Scientist: The target is the RNA-binding protein KhpA: MDLLTFIVRELVTKPDEVSVKETNKGNTVIFELSVAPEDTGKIIGKNGKRAQAIRSIMKAKYAKSGKRVVVDILG

The starting binder is this nanobody: QLQLVESGGGLVQAGGSLRLSCTASGSAIAMGWFRQGPGKEREFVASIRWSDGKTYYVDSVKGRFTISRDNAKNTLYLQMNSLKSEDTAVYYCAALYYRSGELVFHWGKGTRVTVSS

In silico complex, binder last:
Amino acid sequence: MDLLTFIVRELVTKPDEVSVKETNKGNTVIFELSVAPEDTGKIIGKNGKRAQAIRSIMKAKYAKSGKRVVVDILG
Amino acid sequence: QLQLVESGGGLVQAGGSLRLSCTASGSAIAMGWFRQGPGKEREFVASIRWSDGKTYYVDSVKGRFTISRDNAKNTLYLQMNSLKSEDTAVYYCAALYYRSGELVFHWGKGTRVTVSS
Repeated sequence: MDLLTFIVRELVTKPDEVSVKETNKGNTVIFELSVAPEDTGKIIGKNGKRAQAIRSIMKAKYAKSGKRVVVDILG
Repeated sequence: QLQLVESGGGLVQAGGSLRLSCTASGSAIAMGWFRQGPGKEREFVASIRWSDGKTYYVDSVKGRFTISRDNAKNTLYLQMNSLKSEDTAVYYCAALYYRSGELVFHWGKGTRVTVSS
């Protein structure tokens, strides 16, 4: 279980339906986040502000490695 | 900003036990423990979901570590039993909380645990 999973489980109503697939492509790490359909809005937040905050938290984790971080919210 | 203070780290022989504490200066929506061993990335250890008390553990610590909380003291605990040399790491308390409506994540400074054989 990773940092993204830890964060997202706290924001949703169906934490057991949270899944994250991590893919490394060169200097980019890609997280594909899937949640229950009714939880998508909770992850995005008003005007996308929660998704932006989640992306910022993930980018800070990888800042020293210099990797580009992508968080792709499926749905 | 939420303040997180870890304590309870130290040197212990394999098979021994330690209890880590983390006192928060305010409320969080989730708290947990991460650790960083020598030459490794910081990894998840355990967390407790504040809304319903559900706990999560990384597989390597299941049955040996127990996460708990004391709401009156705003304190998170990690009871570590049957310690192994591979548990040697700096253990970080982590919190997820809202500040002025924005979601924020914060680490403590960490407490070192050394397990000798």

Where do they meet?

Colleague: On a largely helical face of KhpA, where hydrophobic Leu3, Phe6, Ile7, Leu11 and Ile57 lie beside charged Arg9, Glu10 and Arg50. Numbering runs sequentially along each chain, with no antibody scheme. All the structures and binding effects we discuss are computed, and none is measured.

Scientist: What do the binder mutations S47P and Y98K do?

Colleague: Predicted binding is much weaker. Binder Ser47 rests against target Phe6 and binder Tyr98 hydrogen-bonds to target Arg50, but the variant cannot be placed reliably. Proline may distort the strand, and lysine may repel Arg50. The starting design remains our baseline, the best so far.

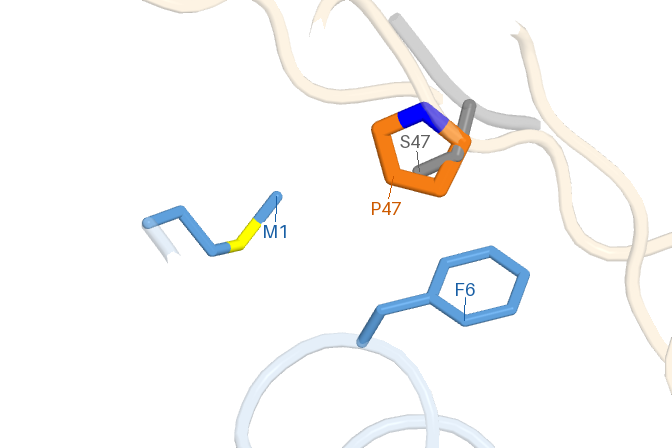
S47P laid onto the baseline pose near target Met1 and Phe6, with the old side chain gray, the new one orange and target residues blue. Throughout, dashed lines are the polar contacts of just the one model drawn; only those that persist from model to model count as bonds in the text.

Scientist: What about V104G with F105P, in the CDR3 loop?

Colleague: The modelled interaction gets weaker, and its geometry is uncertain. Binder Val104 has no consistent partner, but Phe105 covers target Leu3, Phe6 and Ile57. Losing that ring could matter, as could reshaping the backbone with glycine and proline.

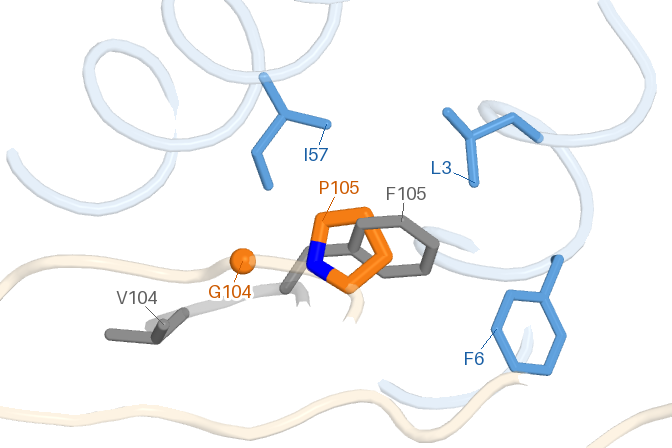
F105P and V104G with target Leu3, Phe6 and Ile57.

Scientist: And K54R with E102T?

Colleague: They are predicted to strengthen binding, and both join the baseline. Binder residue 54 goes from grazing target Asp16 to grazing Pro15, while residue 102 has no lasting contact in either form. Binder Leu103 gains target Ile57, and binder Tyr56 leaves target Arg9. These small shifts don't clearly explain the gain.

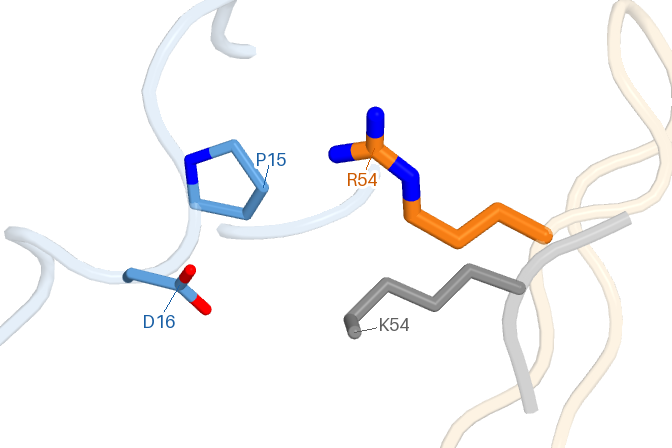
K54R beside target Pro15 and Asp16.

Scientist: How does a step with I29Y and L96I fare?

Colleague: Predicted binding is weaker. In the binder's CDR1, Ile29 brushes target Glu10 and Leu11, and tyrosine brushes only Glu10. Binder Leu96 lies against target Ile7 and Glu10, whereas isoleucine meets Phe6 and Ile7. Binder Arg49 also loses its salt bridge to target Glu10. Branching nearer the backbone may fit position 96 poorly, though either mutation could be responsible.

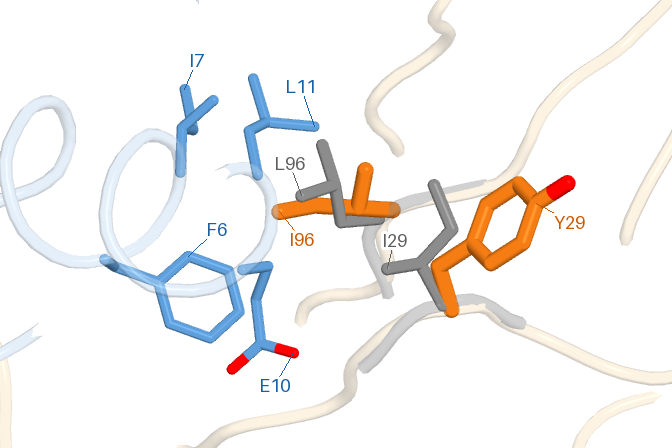
L96I and I29Y with target Phe6, Ile7, Glu10 and Leu11.

Scientist: What does R49V do alone?

Colleague: It is predicted to weaken binding greatly. Arg49, in the binder's CDR2, hydrogen-bonds to the backbone of target Arg9 and Val12 and forms a salt bridge with Glu10. Valine only skims Glu10, and probably lacks the reach, charge and hydrogen-bond donors this spot calls for.

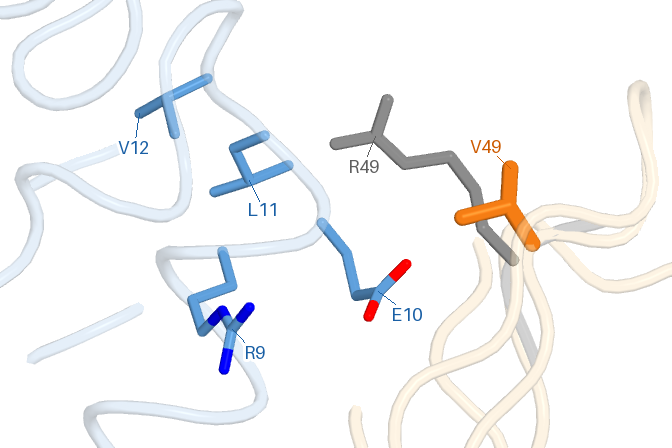
R49V near target Arg9, Glu10, Leu11 and Val12.

Scientist: What happens with I29H and F105L?

Colleague: The modelled interaction gets much stronger, so both are carried forward. Where isoleucine made glancing contact, binder His29 sits against target Glu10 and hydrogen-bonds to its backbone. Binder Leu105 keeps target Leu3 and Ile57 but gives up Phe6. Elsewhere, binder Arg54 gains a hydrogen bond to the target's Arg9 backbone, while binder Arg49 loses its salt bridge. Histidine's ability to both pack and donate a hydrogen bond may help, but this step cannot divide the credit.

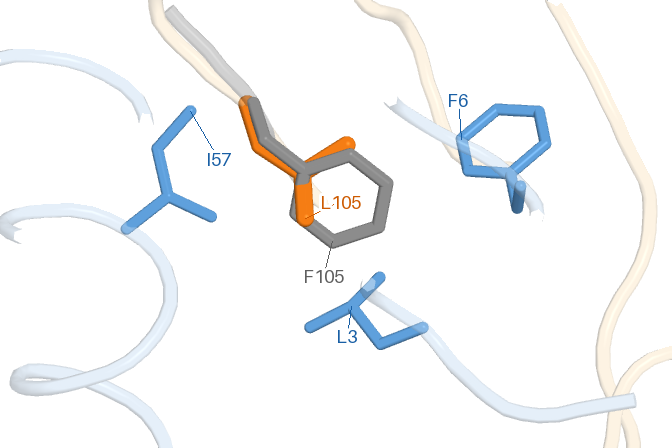
F105L with target Leu3, Phe6 and Ile57.

Scientist: From there, what about H29E and A30S?

Colleague: Predicted binding weakens. Binder Ser30 adds a hydrogen bond to target Glu10, which alanine only leaned on, but binder Glu29 loses histidine's backbone bond and hardly reaches Glu10. Bringing two acidic residues together may also be unfavorable.

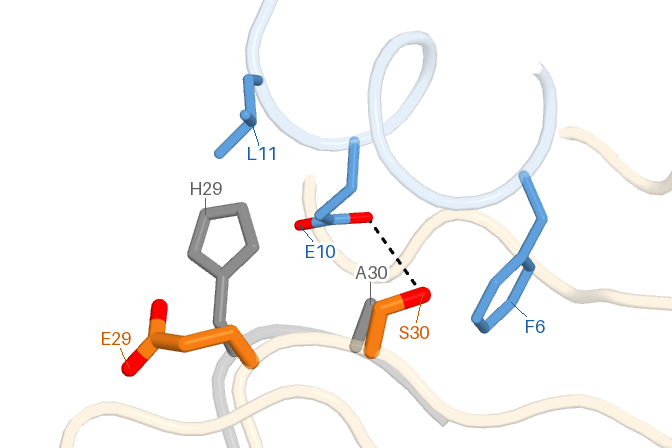
A30S and H29E near target Phe6, Glu10 and Leu11.

Scientist: And H29S paired with Y98F?

Colleague: That pair is predicted to weaken binding. Binder Tyr98 lightly touches target Leu11 and Arg50 in this baseline, while phenylalanine settles against Glu10 and Leu11 as the nanobody shifts. Binder Ser29 loses the bond to the target's Glu10 backbone, and the added packing apparently does not compensate.

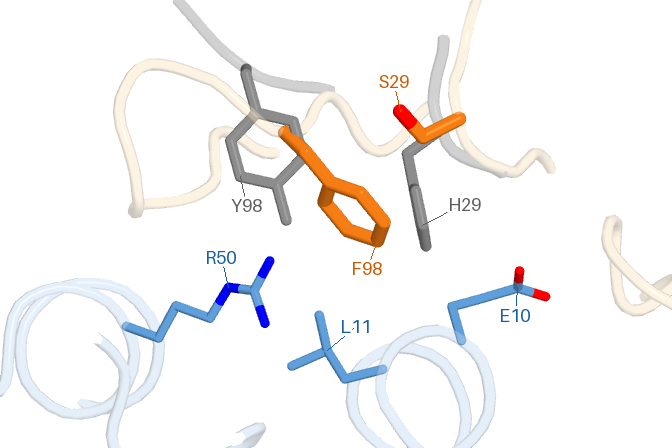
Y98F and H29S with target Glu10, Leu11 and Arg50.

Scientist: How do M31L and L103G compare with the baseline?

Colleague: The modelled interaction gets far weaker. Binder Leu31 reaches target Phe6 and Glu10, where methionine had no stable contact. But binder Gly103 loses leucine's hold on target Leu11, merely grazing Ala53 and Ile57, and binder His29 and Ala30 come off target Glu10. The cause could be lost hydrophobic cover, a disturbed CDR1, or both.

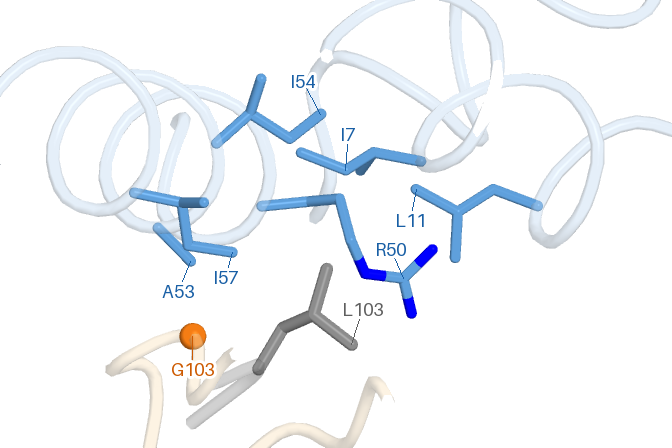
L103G among target Ile7, Leu11, Ala53 and Ile57.

Scientist: What about V104G by itself?

Colleague: Predicted binding is weaker. Either residue only brushes target Ile57, so direct contact explains little. Binder Phe44 loses target Phe6, and binder Ser47 and Arg54 lose hydrogen bonds to target Glu10 and Arg9. Glycine may loosen CDR3 and alter how the nanobody sits.

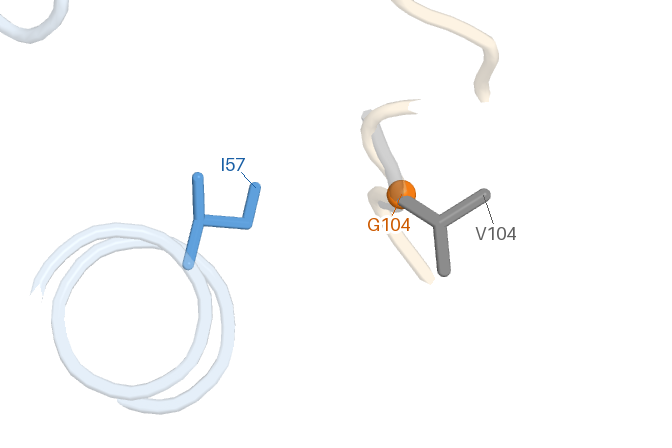
V104G beside target Ile57.

Scientist: What do S47K and L96D do?

Colleague: They are predicted to weaken binding sharply. In the baseline, binder Ser47 touches target Phe6 and hydrogen-bonds to Glu10, while binder Leu96 meets target Ile7 and Glu10. The variant docks differently: its Lys47 bonds to the backbone of target Ile73, and its Asp96 pairs with target Arg55, close to the like-charged Asp72. The original, partly hydrophobic site probably accommodates these charges poorly.

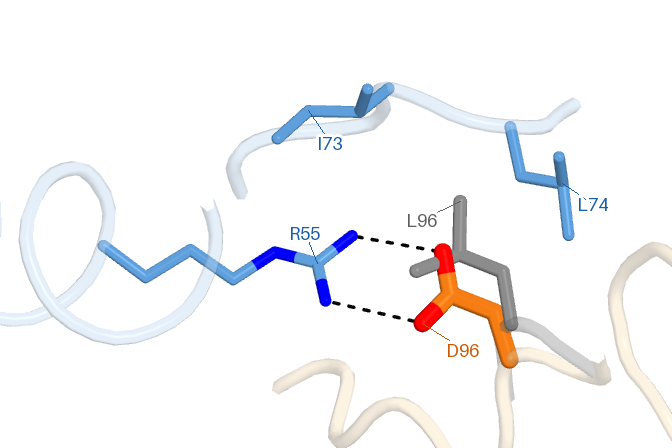
L96D with target Arg55, Ile73 and Leu74, the old binder laid onto the new pose.

Scientist: And H29S on its own?

Colleague: The modelled interaction gets weaker. Serine scarcely touches target Glu10, losing both histidine's packing and its backbone bond, and a new salt bridge from binder Arg54 to target Asp16 does not make up the difference. This step isolates position 29 and suggests that a small polar side chain is not enough there.

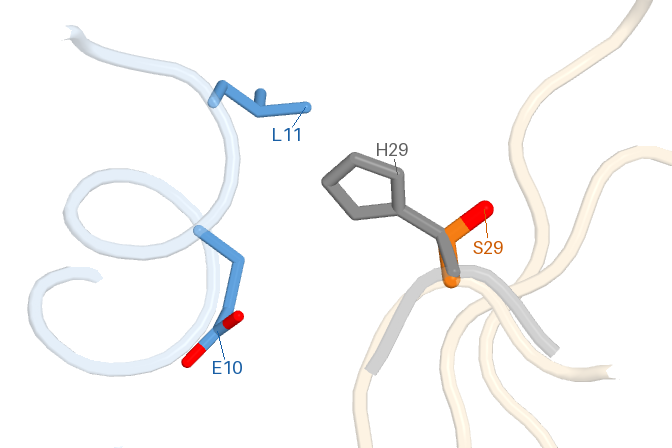
H29S near target Glu10 and Leu11.

Scientist: How about H29V with L103M?

Colleague: Predicted binding is much weaker. Binder Met103 spreads over target Ile7, Leu11, Ala53 and Ile54, where leucine held just Leu11. Binder Val29, however, has no side-chain donor and loses the bond to target Glu10. That loss may dominate, though methionine's own effect is not separated.

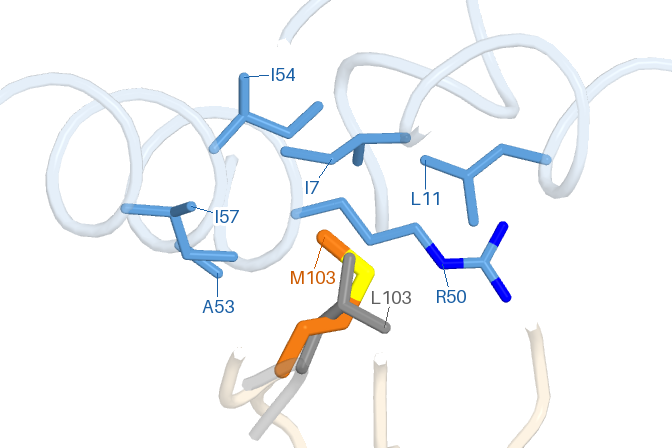
L103M among target Ile7, Leu11, Ala53 and Ile54.

Scientist: What does L96F do?

Colleague: It makes the modelled interaction far weaker. Phenylalanine keeps target Ile7 and Glu10 and adds Phe6, but binder His29 loses Glu10 and binder Phe44 loses Phe6. The larger ring may act as a wedge, making its own contact at the expense of others.

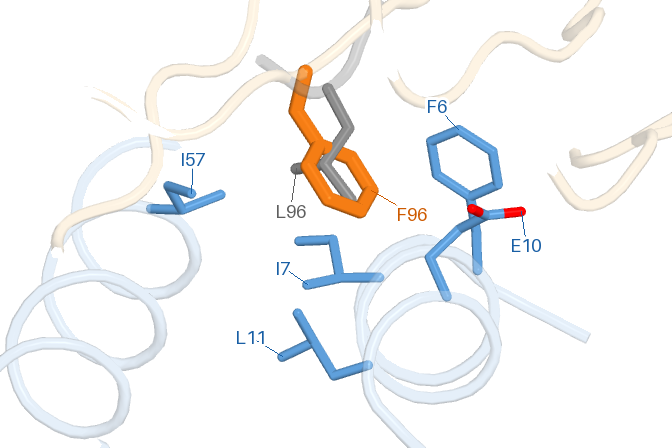
L96F with target Phe6, Ile7 and Glu10.

Scientist: And L96R together with L105T?

Colleague: Predicted binding is far weaker, and no dependable arrangement emerges. The two binder leucines cover target Leu3, Ile7, Glu10 and Ile57. A long charged side chain and a small polar one presumably suit that mostly hydrophobic surface badly.

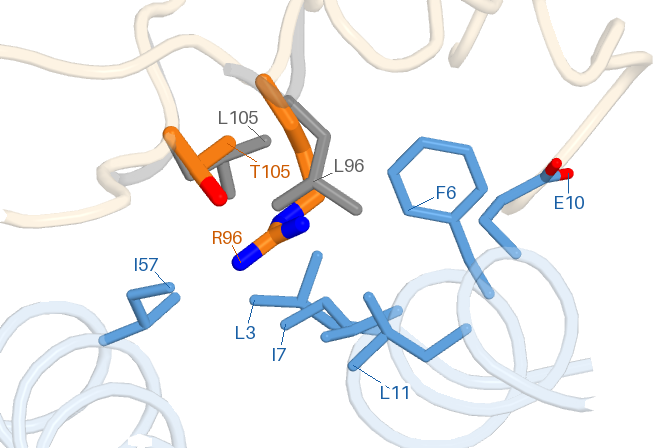
L96R and L105T laid onto the baseline pose near target Leu3, Ile7, Glu10 and Ile57.

Scientist: What about Y98R?

Colleague: This mutation is predicted to weaken binding considerably. Tyrosine lightly contacts target Leu11 and Arg50, whereas arginine puts a second positive charge beside Arg50. Binder His29 also loses its hold on target Glu10. Repulsion is a plausible cause, and would fit the earlier variant containing Y98K.

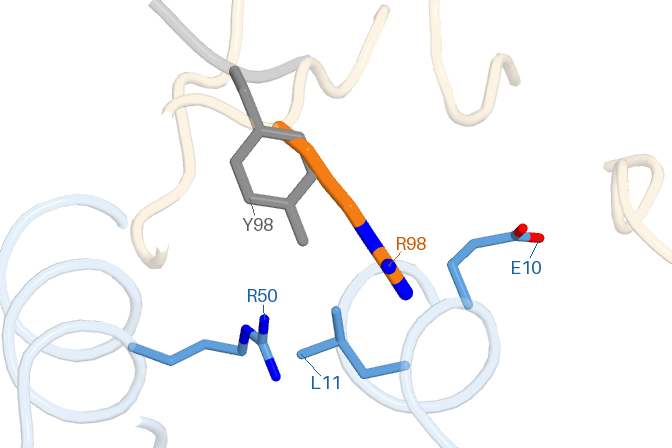
Y98R with target Glu10, Leu11 and Arg50.

Scientist: How does A28T fare?

Colleague: Predicted binding is stronger, and the mutation is kept. Neither alanine nor threonine at this CDR1 position makes persistent contact with the target. Elsewhere, binder Phe44 trades target Met1 for packing and a backbone hydrogen bond with Asp2. The effect may be indirect, and the contacts don't show how it arises.

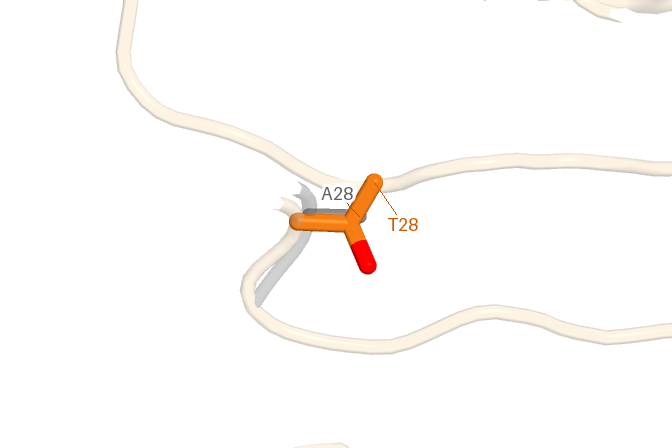
A28T, with no target residue close enough to draw.

Scientist: Which design is best overall?

Colleague: The one carrying A28T, I29H, K54R, E102T and F105L. Its predicted binding is much stronger than the starting design's, and its interface is modelled with confidence: QLQLVESGGGLVQAGGSLRLSCTASGSTHAMGWFRQGPGKEREFVASIRWSDGRTYYVDSVKGRFTISRDNAKNTLYLQMNSLKSEDTAVYYCAALYYRSGTLVLHWGKGTRVTVSS

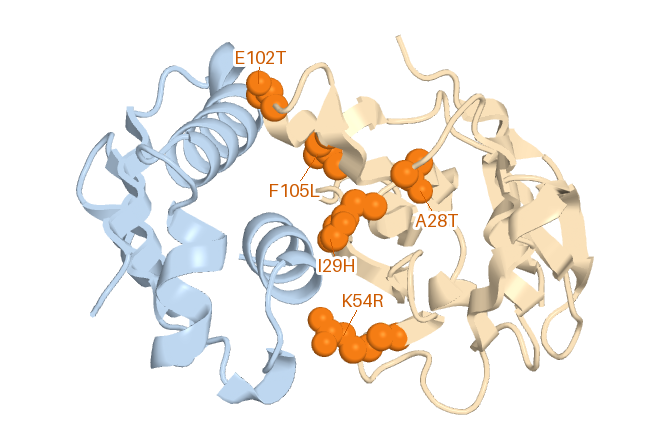
The whole final complex, with the target pale blue, the binder pale orange and side chains that differ from the start as orange spheres.

Scientist: So what does this target want from a binder?

Colleague: The predictions favor hydrogen bonds around target Glu10, next to well-fitted hydrophobic packing. On the polar side, binder His29 bonds to the Glu10 backbone and Ser47 also bonds to that glutamate. Long binder arginines at 49 and 54 reach the target backbone at Val12, with Arg54 also reaching Arg9. Binder Tyr56 lies over target Arg9 and Pro15, and binder Tyr98 offers target Arg50 a neutral partner.

On the hydrophobic side, they favor binder leucines at 96, 103 and 105 against target Ile7, Leu11, Leu3 and Ile57, with binder Phe34, Phe44 and Trp107 around target Leu3 and Phe6.

They disfavor replacing the binder's His29, shortening Arg49, putting a positive charge at 98, an aromatic ring at 96 or glycine at 104. Charges at 96 and prolines at 47 or 105 also look unfavorable, though they appear only in paired mutations. An extra local contact seems worth little if the hydrogen bonds around target Glu10 are lost with it.